The target is a monooxygenase from Apibacter, possibly a single domain of it. The site combines helical surfaces with neighbouring loops, and the binder is an antibody Fv.

Target sequence: MILIQLSFDFPPSMMGEELVKVGKDLADSINNEAGFISKIWTENPETGKAGGIYLFENKETAENYMDMHAKRIQGLGIEKFDVQYFSVNETLSKINRGI

Starting design: VH: QVQLVQSGAEVKKPGSSVKVSCKASGGSKAFLAIGWVRQAPGQGLEWVGSVVIMFEKINYARKFQGRVTITADKSSNIAYMELTSLRFEDTAVYYCARIKLNLKPTYKQPLLATLDVWGQGTTVTVSS VL: QSALTQPPSASGSPGQSVTISCTGTYNNVEYEFIVSWYQQHAGKVPKLMIFENSKRPSGVPDRFSGSKSGNTASLTVSGLQAEDEADYYCSSLIDVNLRYVFGGGTKLTVL

In silico complex, binder last:
Amino acid sequence: MILIQLSFDFPPSMMGEELVKVGKDLADSINNEAGFISKIWTENPETGKAGGIYLFENKETAENYMDMHAKRIQGLGIEKFDVQYFSVNETLSKINRGI
Amino acid sequence: QVQLVQSGAEVKKPGSSVKVSCKASGGSKAFLAIGWVRQAPGQGLEWVGSVVIMFEKINYARKFQGRVTITADKSSNIAYMELTSLRFEDTAVYYCARIKLNLKPTYKQPLLATLDVWGQGTTVTVSS
Amino acid sequence: QSALTQPPSASGSPGQSVTISCTGTYNNVEYEFIVSWYQQHAGKVPKLMIFENSKRPSGVPDRFSGSKSGNTASLTVSGLQAEDEADYYCSSLIDVNLRYVFGGGTKLTVL
Repeated sequence: MILIQLSFDFPPSMMGEELVKVGKDLADSINNEAGFISKIWTENPETGKAGGIYLFENKETAENYMDMHAKRIQGLGIEKFDVQYFSVNETLSKINRGI
Repeated sequence: QVQLVQSGAEVKKPGSSVKVSCKASGGSKAFLAIGWVRQAPGQGLEWVGSVVIMFEKINYARKFQGRVTITADKSSNIAYMELTSLRFEDTAVYYCARIKLNLKPTYKQPLLATLDVWGQGTTVTVSS
Repeated sequence: QSALTQPPSASGSPGQSVTISCTGTYNNVEYEFIVSWYQQHAGKVPKLMIFENSKRPSGVPDRFSGSKSGNTASLTVSGLQAEDEADYYCSSLIDVNLRYVFGGGTKLTVL
């Protein structure tokens, strides 16, 4: 199980309800991606950062998705972003209902 | 229900410049993208360039590189296209159009886009 | 060149079908050939008729249809009517940076 941490600068005015309006179709579409388990959409209007916490079954499917998605967000105008990959400690994470 | 309203017609001399505006209203402001297309009299449609307004991401057609400047005012949702060193062959109608993005592509591409809403056009006449 | 090639003209009689082609001049395996079609009556603003090769926007009659085979896209106008007399342009997105190319246009005449 692989976790992706994505972060980028994003206008606070486009967060919250505005992000829901434009992000719903994108949120629906990821449900059909190979190896996708879950996504938590993250935003912080005080710092002007947005992104997501993604869970994928394996590294191959996580990388395949993020390689495509990175190009997508660049095309939208988000050219600077941070992507980090982690293995999930499943035993500990299940104790706290993280998975 | 996006609407695009452009600035009025302009008559310019060779060697001068022109700045055309395109104000977007209605619809969601997130990822609003505007393309610029020109059409000389009796000629076809020609791509000039684009801007994603909120991020000021700008791209130009190679033909116009160095003569065109595309800008945006995020607070008012206005895109601008400025063309410098005007020539007689720059006489054309200049359109802005909304670039509608498909974020759920069914193809190899990370995104797809179409020009679904067009402004009324701005006639620029270059004459001495 | 990343040009799109269209015939300069096409014609048909009322009630018939006309097909207009749009051919990409290169095979781009990294960016699939996907076209949109625009109709422009004389002195009017272009109107989107077909996108993503074969999809119709709301309000476009189903007698307008699109298809693609390899690097050639086709717009078919069936049940031809006098009001279909216009210029038709194909276009394609050539990269993720929202760069487009247009075909040279096809003048459709209804005889």

Numbering runs sequentially along each chain, without an antibody scheme. Every structure and binding change here is a computer prediction, with nothing measured in the lab. Each trial alters the working design, the best version so far.

## Trial 1: Heavy-chain Leu101

What happens on swapping heavy-chain leucine 101 to phenylalanine? This CDR-H3 leucine rests against target Leu76.

Result: The modelled interface improves, and the swap is kept. Phe101 also meets target Leu76, and its larger ring probably covers that hydrophobic side chain better. The gain comes despite some lost contacts, including the salt bridge from heavy-chain Lys57 to target Glu79.

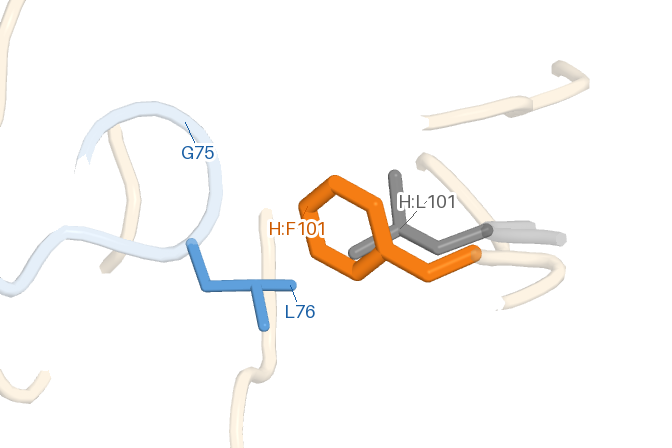
Heavy-chain leucine 101 to phenylalanine, with the old side chain gray, the new one orange, and target Gly75 and Leu76 blue. Dashes in these pictures mark polar contacts in a single prediction; the text follows the consensus of the predictions, so the two can differ.

## Trial 2: Heavy-chain Val52

Target Leu76 also touches a valine in CDR-H2. What does changing this heavy-chain valine 52 to proline do?

Result: Predicted binding is reduced, so valine stays. Proline only grazes target Leu76 and Gly77, suggesting that its ring cannot replace the packing of a branched side chain.

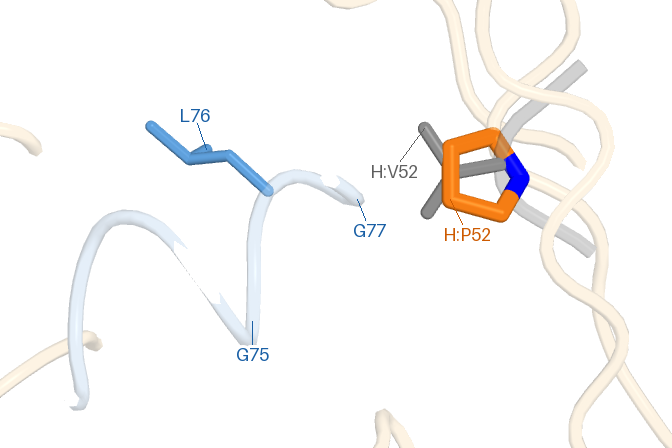
Heavy-chain valine 52 to proline, beside target Gly75, Leu76 and Gly77.

## Trial 3: Heavy-chain Met54

How about heavy-chain methionine 54 to leucine? The CDR-H2 methionine lies against target Pro11 and Met14.

Result: Predicted binding is essentially unchanged, and methionine stays. Leucine keeps target Met14 but loses Pro11, so the exact fit here seems to matter little.

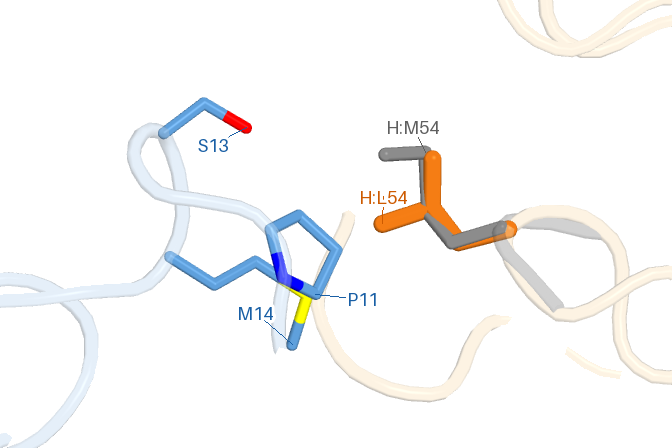
Heavy-chain methionine 54 to leucine, near target Pro11 and Met14.

## Trial 4: Phe31, Pro110 and Glu30 of the antibody

Heavy-chain Phe31 contacts target Phe10, Met14, Val22 and Leu76, while heavy-chain Pro110 meets target Met68, Lys71 and Arg72. Light-chain Glu30 forms a salt bridge with that lysine. What follows from changing phenylalanine 31 to valine, proline 110 to phenylalanine and glutamate 30 to tyrosine?

Result: The modelled interface deteriorates sharply, and the swaps are dropped. The new valine and tyrosine make no lasting contact, and Phe110 just brushes target Met68. Lost packing and the broken charge pair could both contribute.

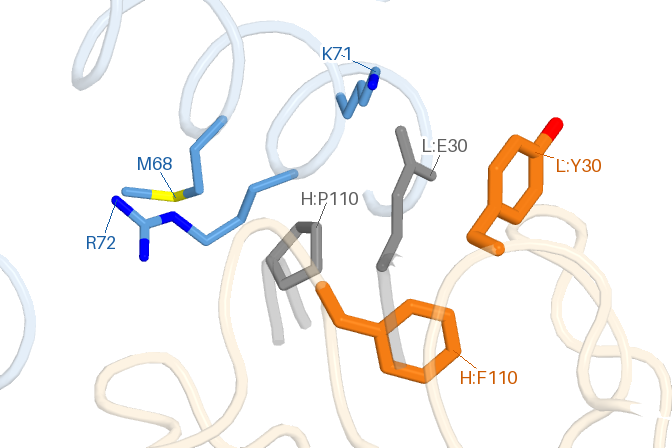
Heavy-chain proline 110 to phenylalanine and light-chain glutamate 30 to tyrosine, with target Met68, Lys71 and Arg72.

## Trial 5: Heavy-chain Phe55

What comes of swapping heavy-chain phenylalanine 55 to threonine? This CDR-H2 ring sits among the target's loop residues Phe10, Pro11, Gly77 and Ile78.

Result: The swap is predicted to be harmful and is discarded. Threonine reaches only target Gly77, and is probably too small to span this nonpolar patch.

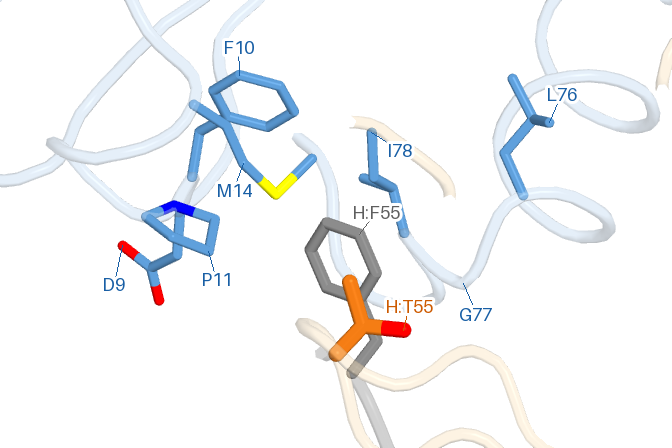
Heavy-chain phenylalanine 55 to threonine, with target Phe10, Pro11, Gly77 and Ile78.

## Trial 6: Heavy-chain Pro105

A CDR-H3 proline touches target Ser29. What is the effect of changing this heavy-chain proline 105 to phenylalanine?

Result: Predicted binding is about the same, so proline remains. The ring meets target Glu33 and Met68 instead, apparently an even trade.

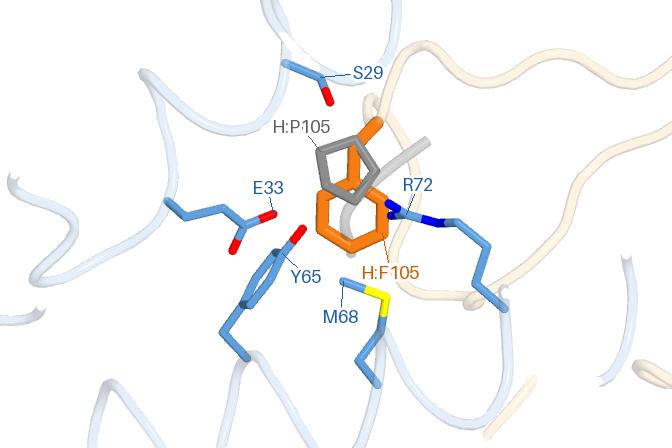
Heavy-chain proline 105 to phenylalanine, near target Ser29, Glu33 and Met68.

## Trial 7: Heavy-chain Lys104

What about heavy-chain lysine 104 to leucine? In the working design, this CDR-H3 lysine only skims target Arg72.

Result: Predicted binding is improved, and leucine joins the working design. It settles against target Asp25, Leu26 and Ser29, while heavy-chain Leu103 regains a backbone hydrogen bond to target Arg72. A compact nonpolar group likely suits this helix face better than a flexible positive one near an arginine.

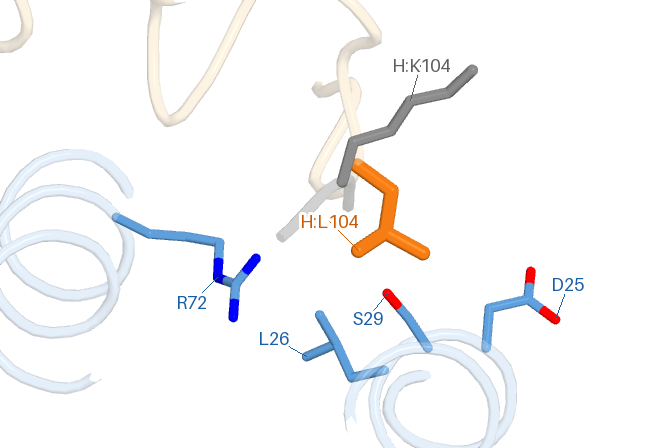
Heavy-chain lysine 104 to leucine, with target Asp25, Leu26, Ser29 and Arg72.

## Trial 8: Heavy-chain Met54 again

How does heavy-chain methionine 54 to leucine fare in the updated design? Methionine still touches target Pro11 and Met14.

Result: The swap is predicted to be harmless but brings no gain, and is left out. Leucine again holds only target Met14, supporting the idea of a tolerant position.

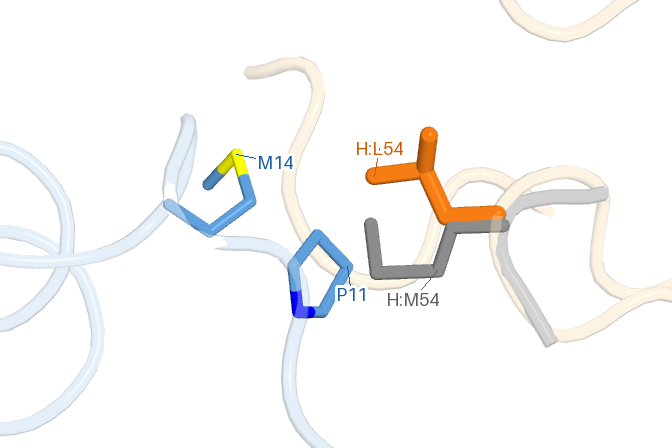
Heavy-chain methionine 54 to leucine, beside target Pro11 and Met14.

## Trial 9: Light-chain Tyr100

What does light-chain tyrosine 100 to phenylalanine do? This CDR-L3 tyrosine has no consistent contact with the target.

Result: The modelled interface holds about level, and tyrosine stays. Phenylalanine does not engage the target either, so the hydroxyl appears dispensable.

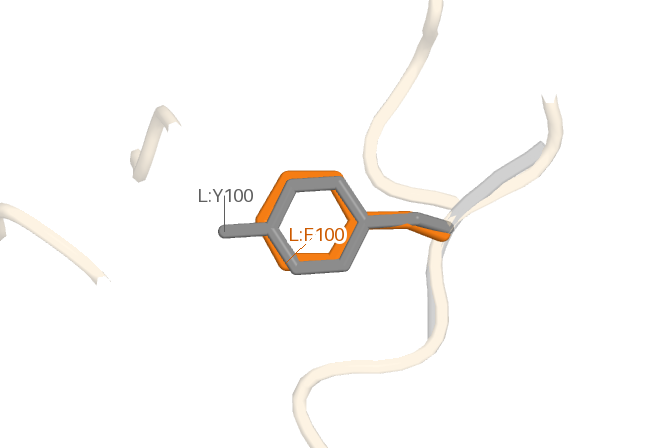
Light-chain tyrosine 100 to phenylalanine, with no target residue close enough to show.

## Trial 10: Phe55, Leu104 and Asn97 of the antibody

What if heavy-chain phenylalanine 55 to tyrosine and leucine 104 to threonine accompany light-chain asparagine 97 to histidine? On the target, the phenylalanine covers Phe10, Pro11, Gly77 and Ile78, the leucine lies along the Asp25 helix, and the asparagine grazes Gln74.

Result: Predicted binding is reduced, and none is kept. Tyrosine hydrogen-bonds to the backbone of target Asp9 but leaves Phe10 and Pro11. Threonine loses the helix, and histidine finds no stable partner. The new bond probably cannot repay the lost packing.

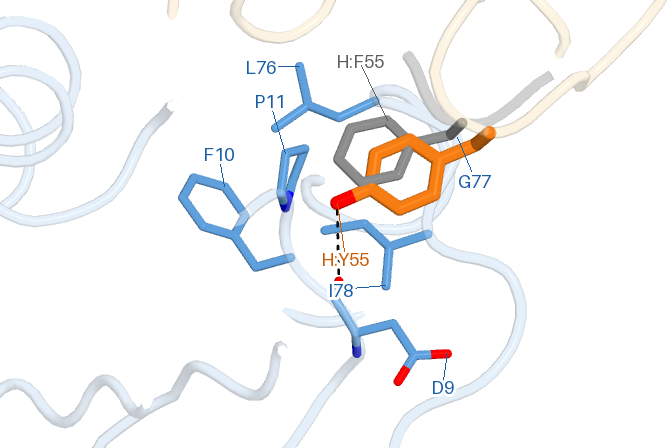
Heavy-chain phenylalanine 55 to tyrosine, with target Asp9, Phe10, Pro11 and Ile78.

## Trial 11: Phe31, Phe55 and Leu98 of the antibody

How do heavy-chain phenylalanine 31 to asparagine and phenylalanine 55 to histidine combine with light-chain leucine 98 to phenylalanine? Both original rings contact target Phe10 and its surroundings, while the leucine brushes target Gly75.

Result: The set is predicted to be very harmful and is rejected. The antibody can no longer be placed reliably, so its contacts cannot be read. Making both hydrophobic anchors polar is a plausible cause.

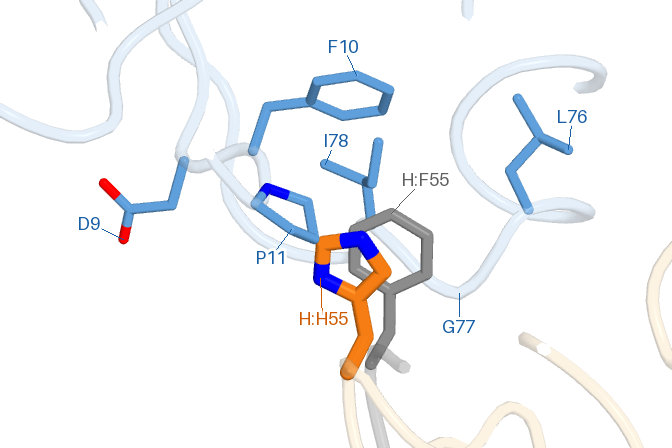
Heavy-chain phenylalanine 55 to histidine, with target Phe10, Pro11, Gly77 and Ile78.

## Trial 12: Heavy-chain Asn102

What happens with heavy-chain asparagine 102 to aspartate? This CDR-H3 asparagine makes no regular target contact.

Result: The modelled interface deteriorates, so asparagine stays. Aspartate has no regular partner either, and the contacts do not explain the loss.

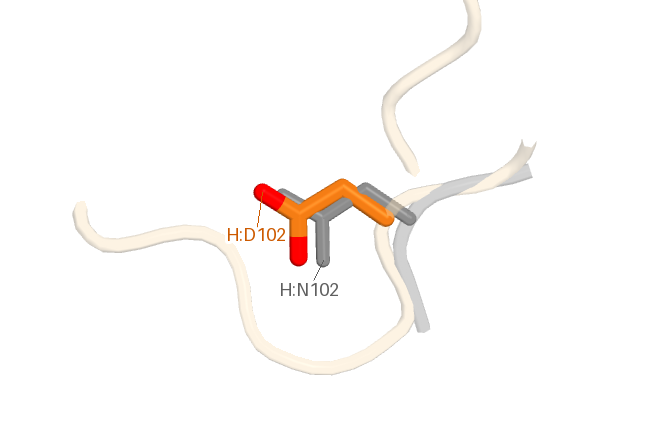
Heavy-chain asparagine 102 to aspartate, with no target residue near enough to draw.

## Trial 13: Heavy-chain Val52, Met54 and Leu111

What comes of heavy-chain valine 52 to phenylalanine, methionine 54 to isoleucine and leucine 111 to threonine? On the target, the valine touches Leu76, the methionine Pro11 and Met14, and the leucine Arg72, Gly75 and Leu76.

Result: Predicted binding is greatly reduced, and the working design stands. Phenylalanine and isoleucine preserve their positions' contacts, while threonine trades its packing for a hydrogen bond to the backbone of target Arg72. That trade may be costly, though crowding by the new ring is also possible.

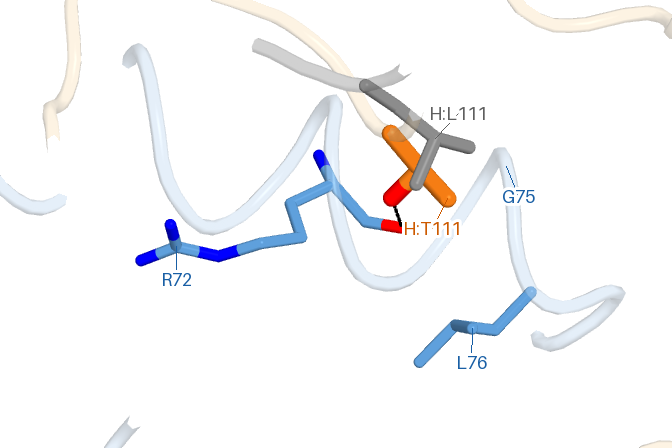
Heavy-chain leucine 111 to threonine, beside target Arg72, Gly75 and Leu76.

## Trial 14: Lys29, Leu93 and Tyr100 of the antibody

What about heavy-chain lysine 29 to leucine, with light-chain leucine 93 to phenylalanine and tyrosine 100 to phenylalanine? None of these residues consistently touches the target.

Result: The combination is predicted to be helpful, and all three carry forward. The new residues also stay off the target, but light-chain Val96 and Leu98 now meet target Lys71 and Gly75 respectively. Heavy-chain Lys57 regains its salt bridge to target Glu79. The swaps may reposition the loops, though no single one can be credited.

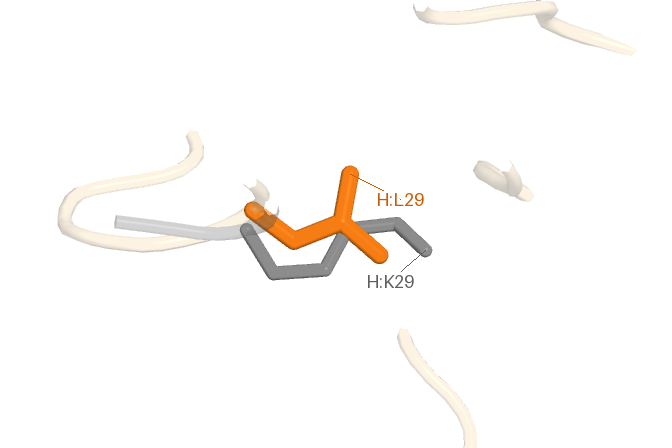
Heavy-chain lysine 29 to leucine, with no target residue close enough to show.

## Trial 15: Val52, Leu104 and Tyr31 of the antibody

What follows from heavy-chain valine 52 to threonine and leucine 104 to lysine, plus light-chain tyrosine 31 to glycine? On the target, the valine contacts Leu76 and Gly77, the leucine covers Asp25, Leu26 and Ser29, and the tyrosine skims Lys71.

Result: The modelled interface deteriorates badly, and the set is dropped. Threonine retains only target Gly77, lysine only target Asp25, and glycine no stable contact. Uncovering the target's two leucines probably contributes.

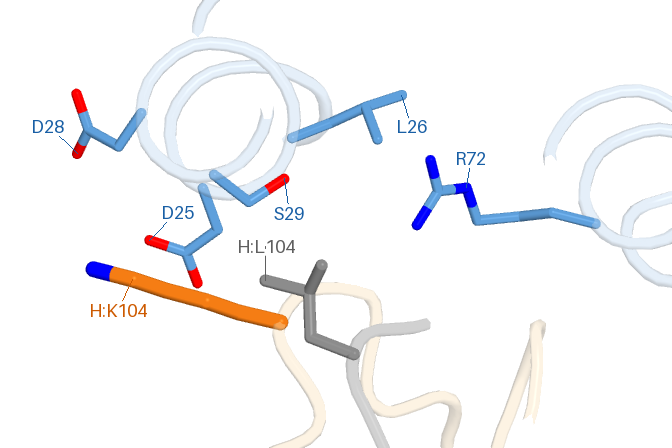
Heavy-chain leucine 104 to lysine, with target Asp25, Leu26 and Ser29.

## Trial 16: Heavy-chain Phe31, Leu103 and Leu111

How do heavy-chain phenylalanine 31 to threonine, leucine 103 to glutamate and leucine 111 to phenylalanine fare together? The original ring spans target Phe10, Met14, Val22 and Leu76. The first leucine touches target Leu26 and Leu76, and the second target Arg72 and Gly75.

Result: Predicted binding is strongly reduced, so all are discarded. Threonine merely grazes target Leu76, and glutamate sits near the similarly negative target Asp25. The new phenylalanine keeps its position's contacts and adds target Lys71, leaving the other two swaps as likelier causes, through lost packing and repulsion.

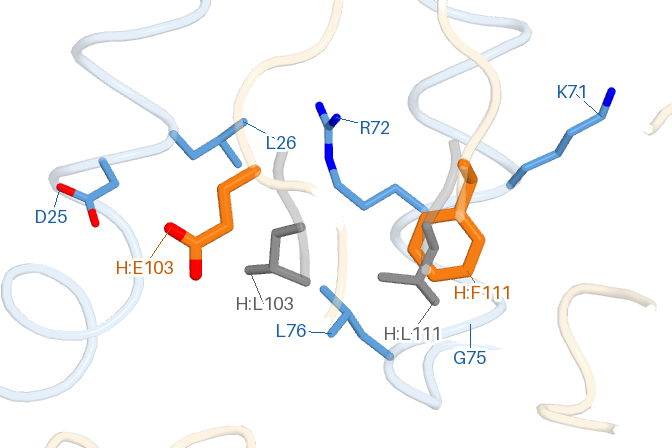
Heavy-chain leucine 111 to phenylalanine and leucine 103 to glutamate, with target Asp25, Leu26, Arg72 and Leu76.

## Trial 17: Leu104, Pro110 and Tyr31 of the antibody

What if heavy-chain leucine 104 to glutamate and proline 110 to arginine join light-chain tyrosine 31 to glutamate? On the target, the leucine rests on the Asp25 helix, the proline meets Met68 and Lys71, and the tyrosine brushes Lys71.

Result: These swaps are predicted to be very harmful and are not adopted. Heavy-chain Glu104 and Arg110 scarcely reach target Glu33 and Met68 respectively, and light-chain Glu31 finds no steady partner. Charged groups seem poor substitutes for close nonpolar packing here.

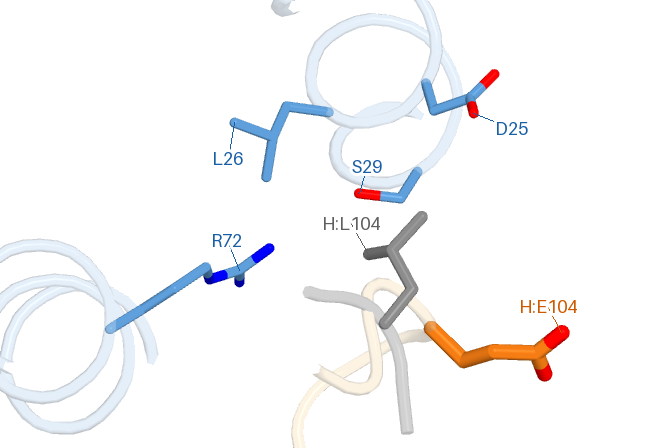
Heavy-chain leucine 104 to glutamate, near target Asp25, Leu26 and Ser29.

## Trial 18: Heavy-chain Leu29

What does heavy-chain leucine 29 to phenylalanine do? This CDR-H1 leucine has no lasting target contact.

Result: The modelled interface deteriorates steeply, and leucine stays. The new ring does not engage the target, but heavy-chain Phe31 loses target Phe10 and Leu76, and heavy-chain Phe55 loses target Pro11. The extra bulk may push CDR-H1 out of position.

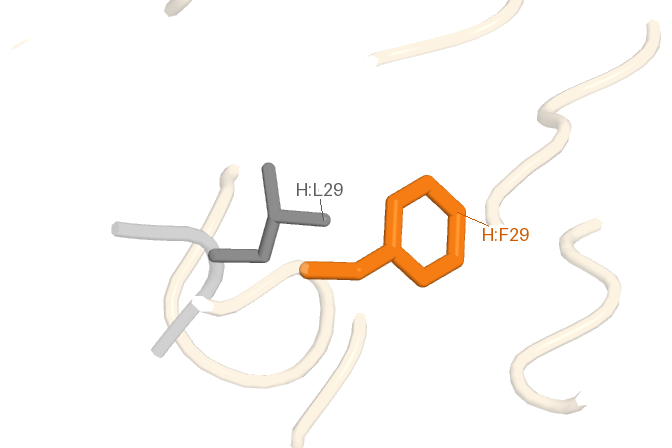
Heavy-chain leucine 29 to phenylalanine, with no target residue near enough to draw.

## What the predictions favor

The best design comes from trial 14, with predicted binding greatly improved over the start and a confidently modelled interface. It carries heavy-chain Leu29, Phe101 and Leu104, and light-chain Phe93 and Phe100.

Final design: VH: QVQLVQSGAEVKKPGSSVKVSCKASGGSLAFLAIGWVRQAPGQGLEWVGSVVIMFEKINYARKFQGRVTITADKSSNIAYMELTSLRFEDTAVYYCARIKFNLLPTYKQPLLATLDVWGQGTTVTVSS VL: QSALTQPPSASGSPGQSVTISCTGTYNNVEYEFIVSWYQQHAGKVPKLMIFENSKRPSGVPDRFSGSKSGNTASLTVSGLQAEDEADYYCSSFIDVNLRFVFGGGTKLTVL

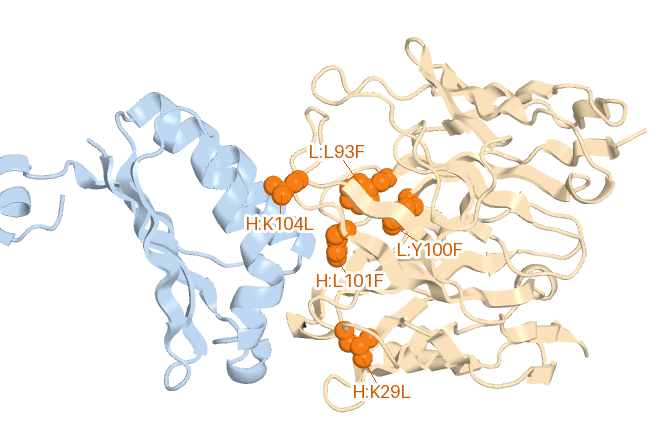
The final complex, with the target pale blue, the binder pale orange and the changed side chains as orange spheres.

The predictions favor a largely hydrophobic heavy-chain surface. Phenylalanines at heavy-chain 31 and 55 cover the patch around target Phe10, while heavy-chain Val52, Phe101 and Leu103 gather around target Leu76. Along the helices, the preferred heavy-chain residues are leucine at 104 and 111 and proline at 110, although the evidence for 31, 103, 110 and 111 comes only from combined swaps.

Polar contacts complete the site: heavy-chain Lys57 pairs with target Glu79, and light-chain Asn97 hydrogen-bonds to target Gln74. Heavy-chain 54 tolerates leucine, and 105 phenylalanine.

The predictions argue against making the hydrophobic anchors smaller or polar, trading their packing for a lone hydrogen bond, or placing acidic residues at heavy-chain 102 to 104. Supporting positions need care too: heavy-chain 29 stays off the target, yet leucine is strongly favored there over the bulkier phenylalanine.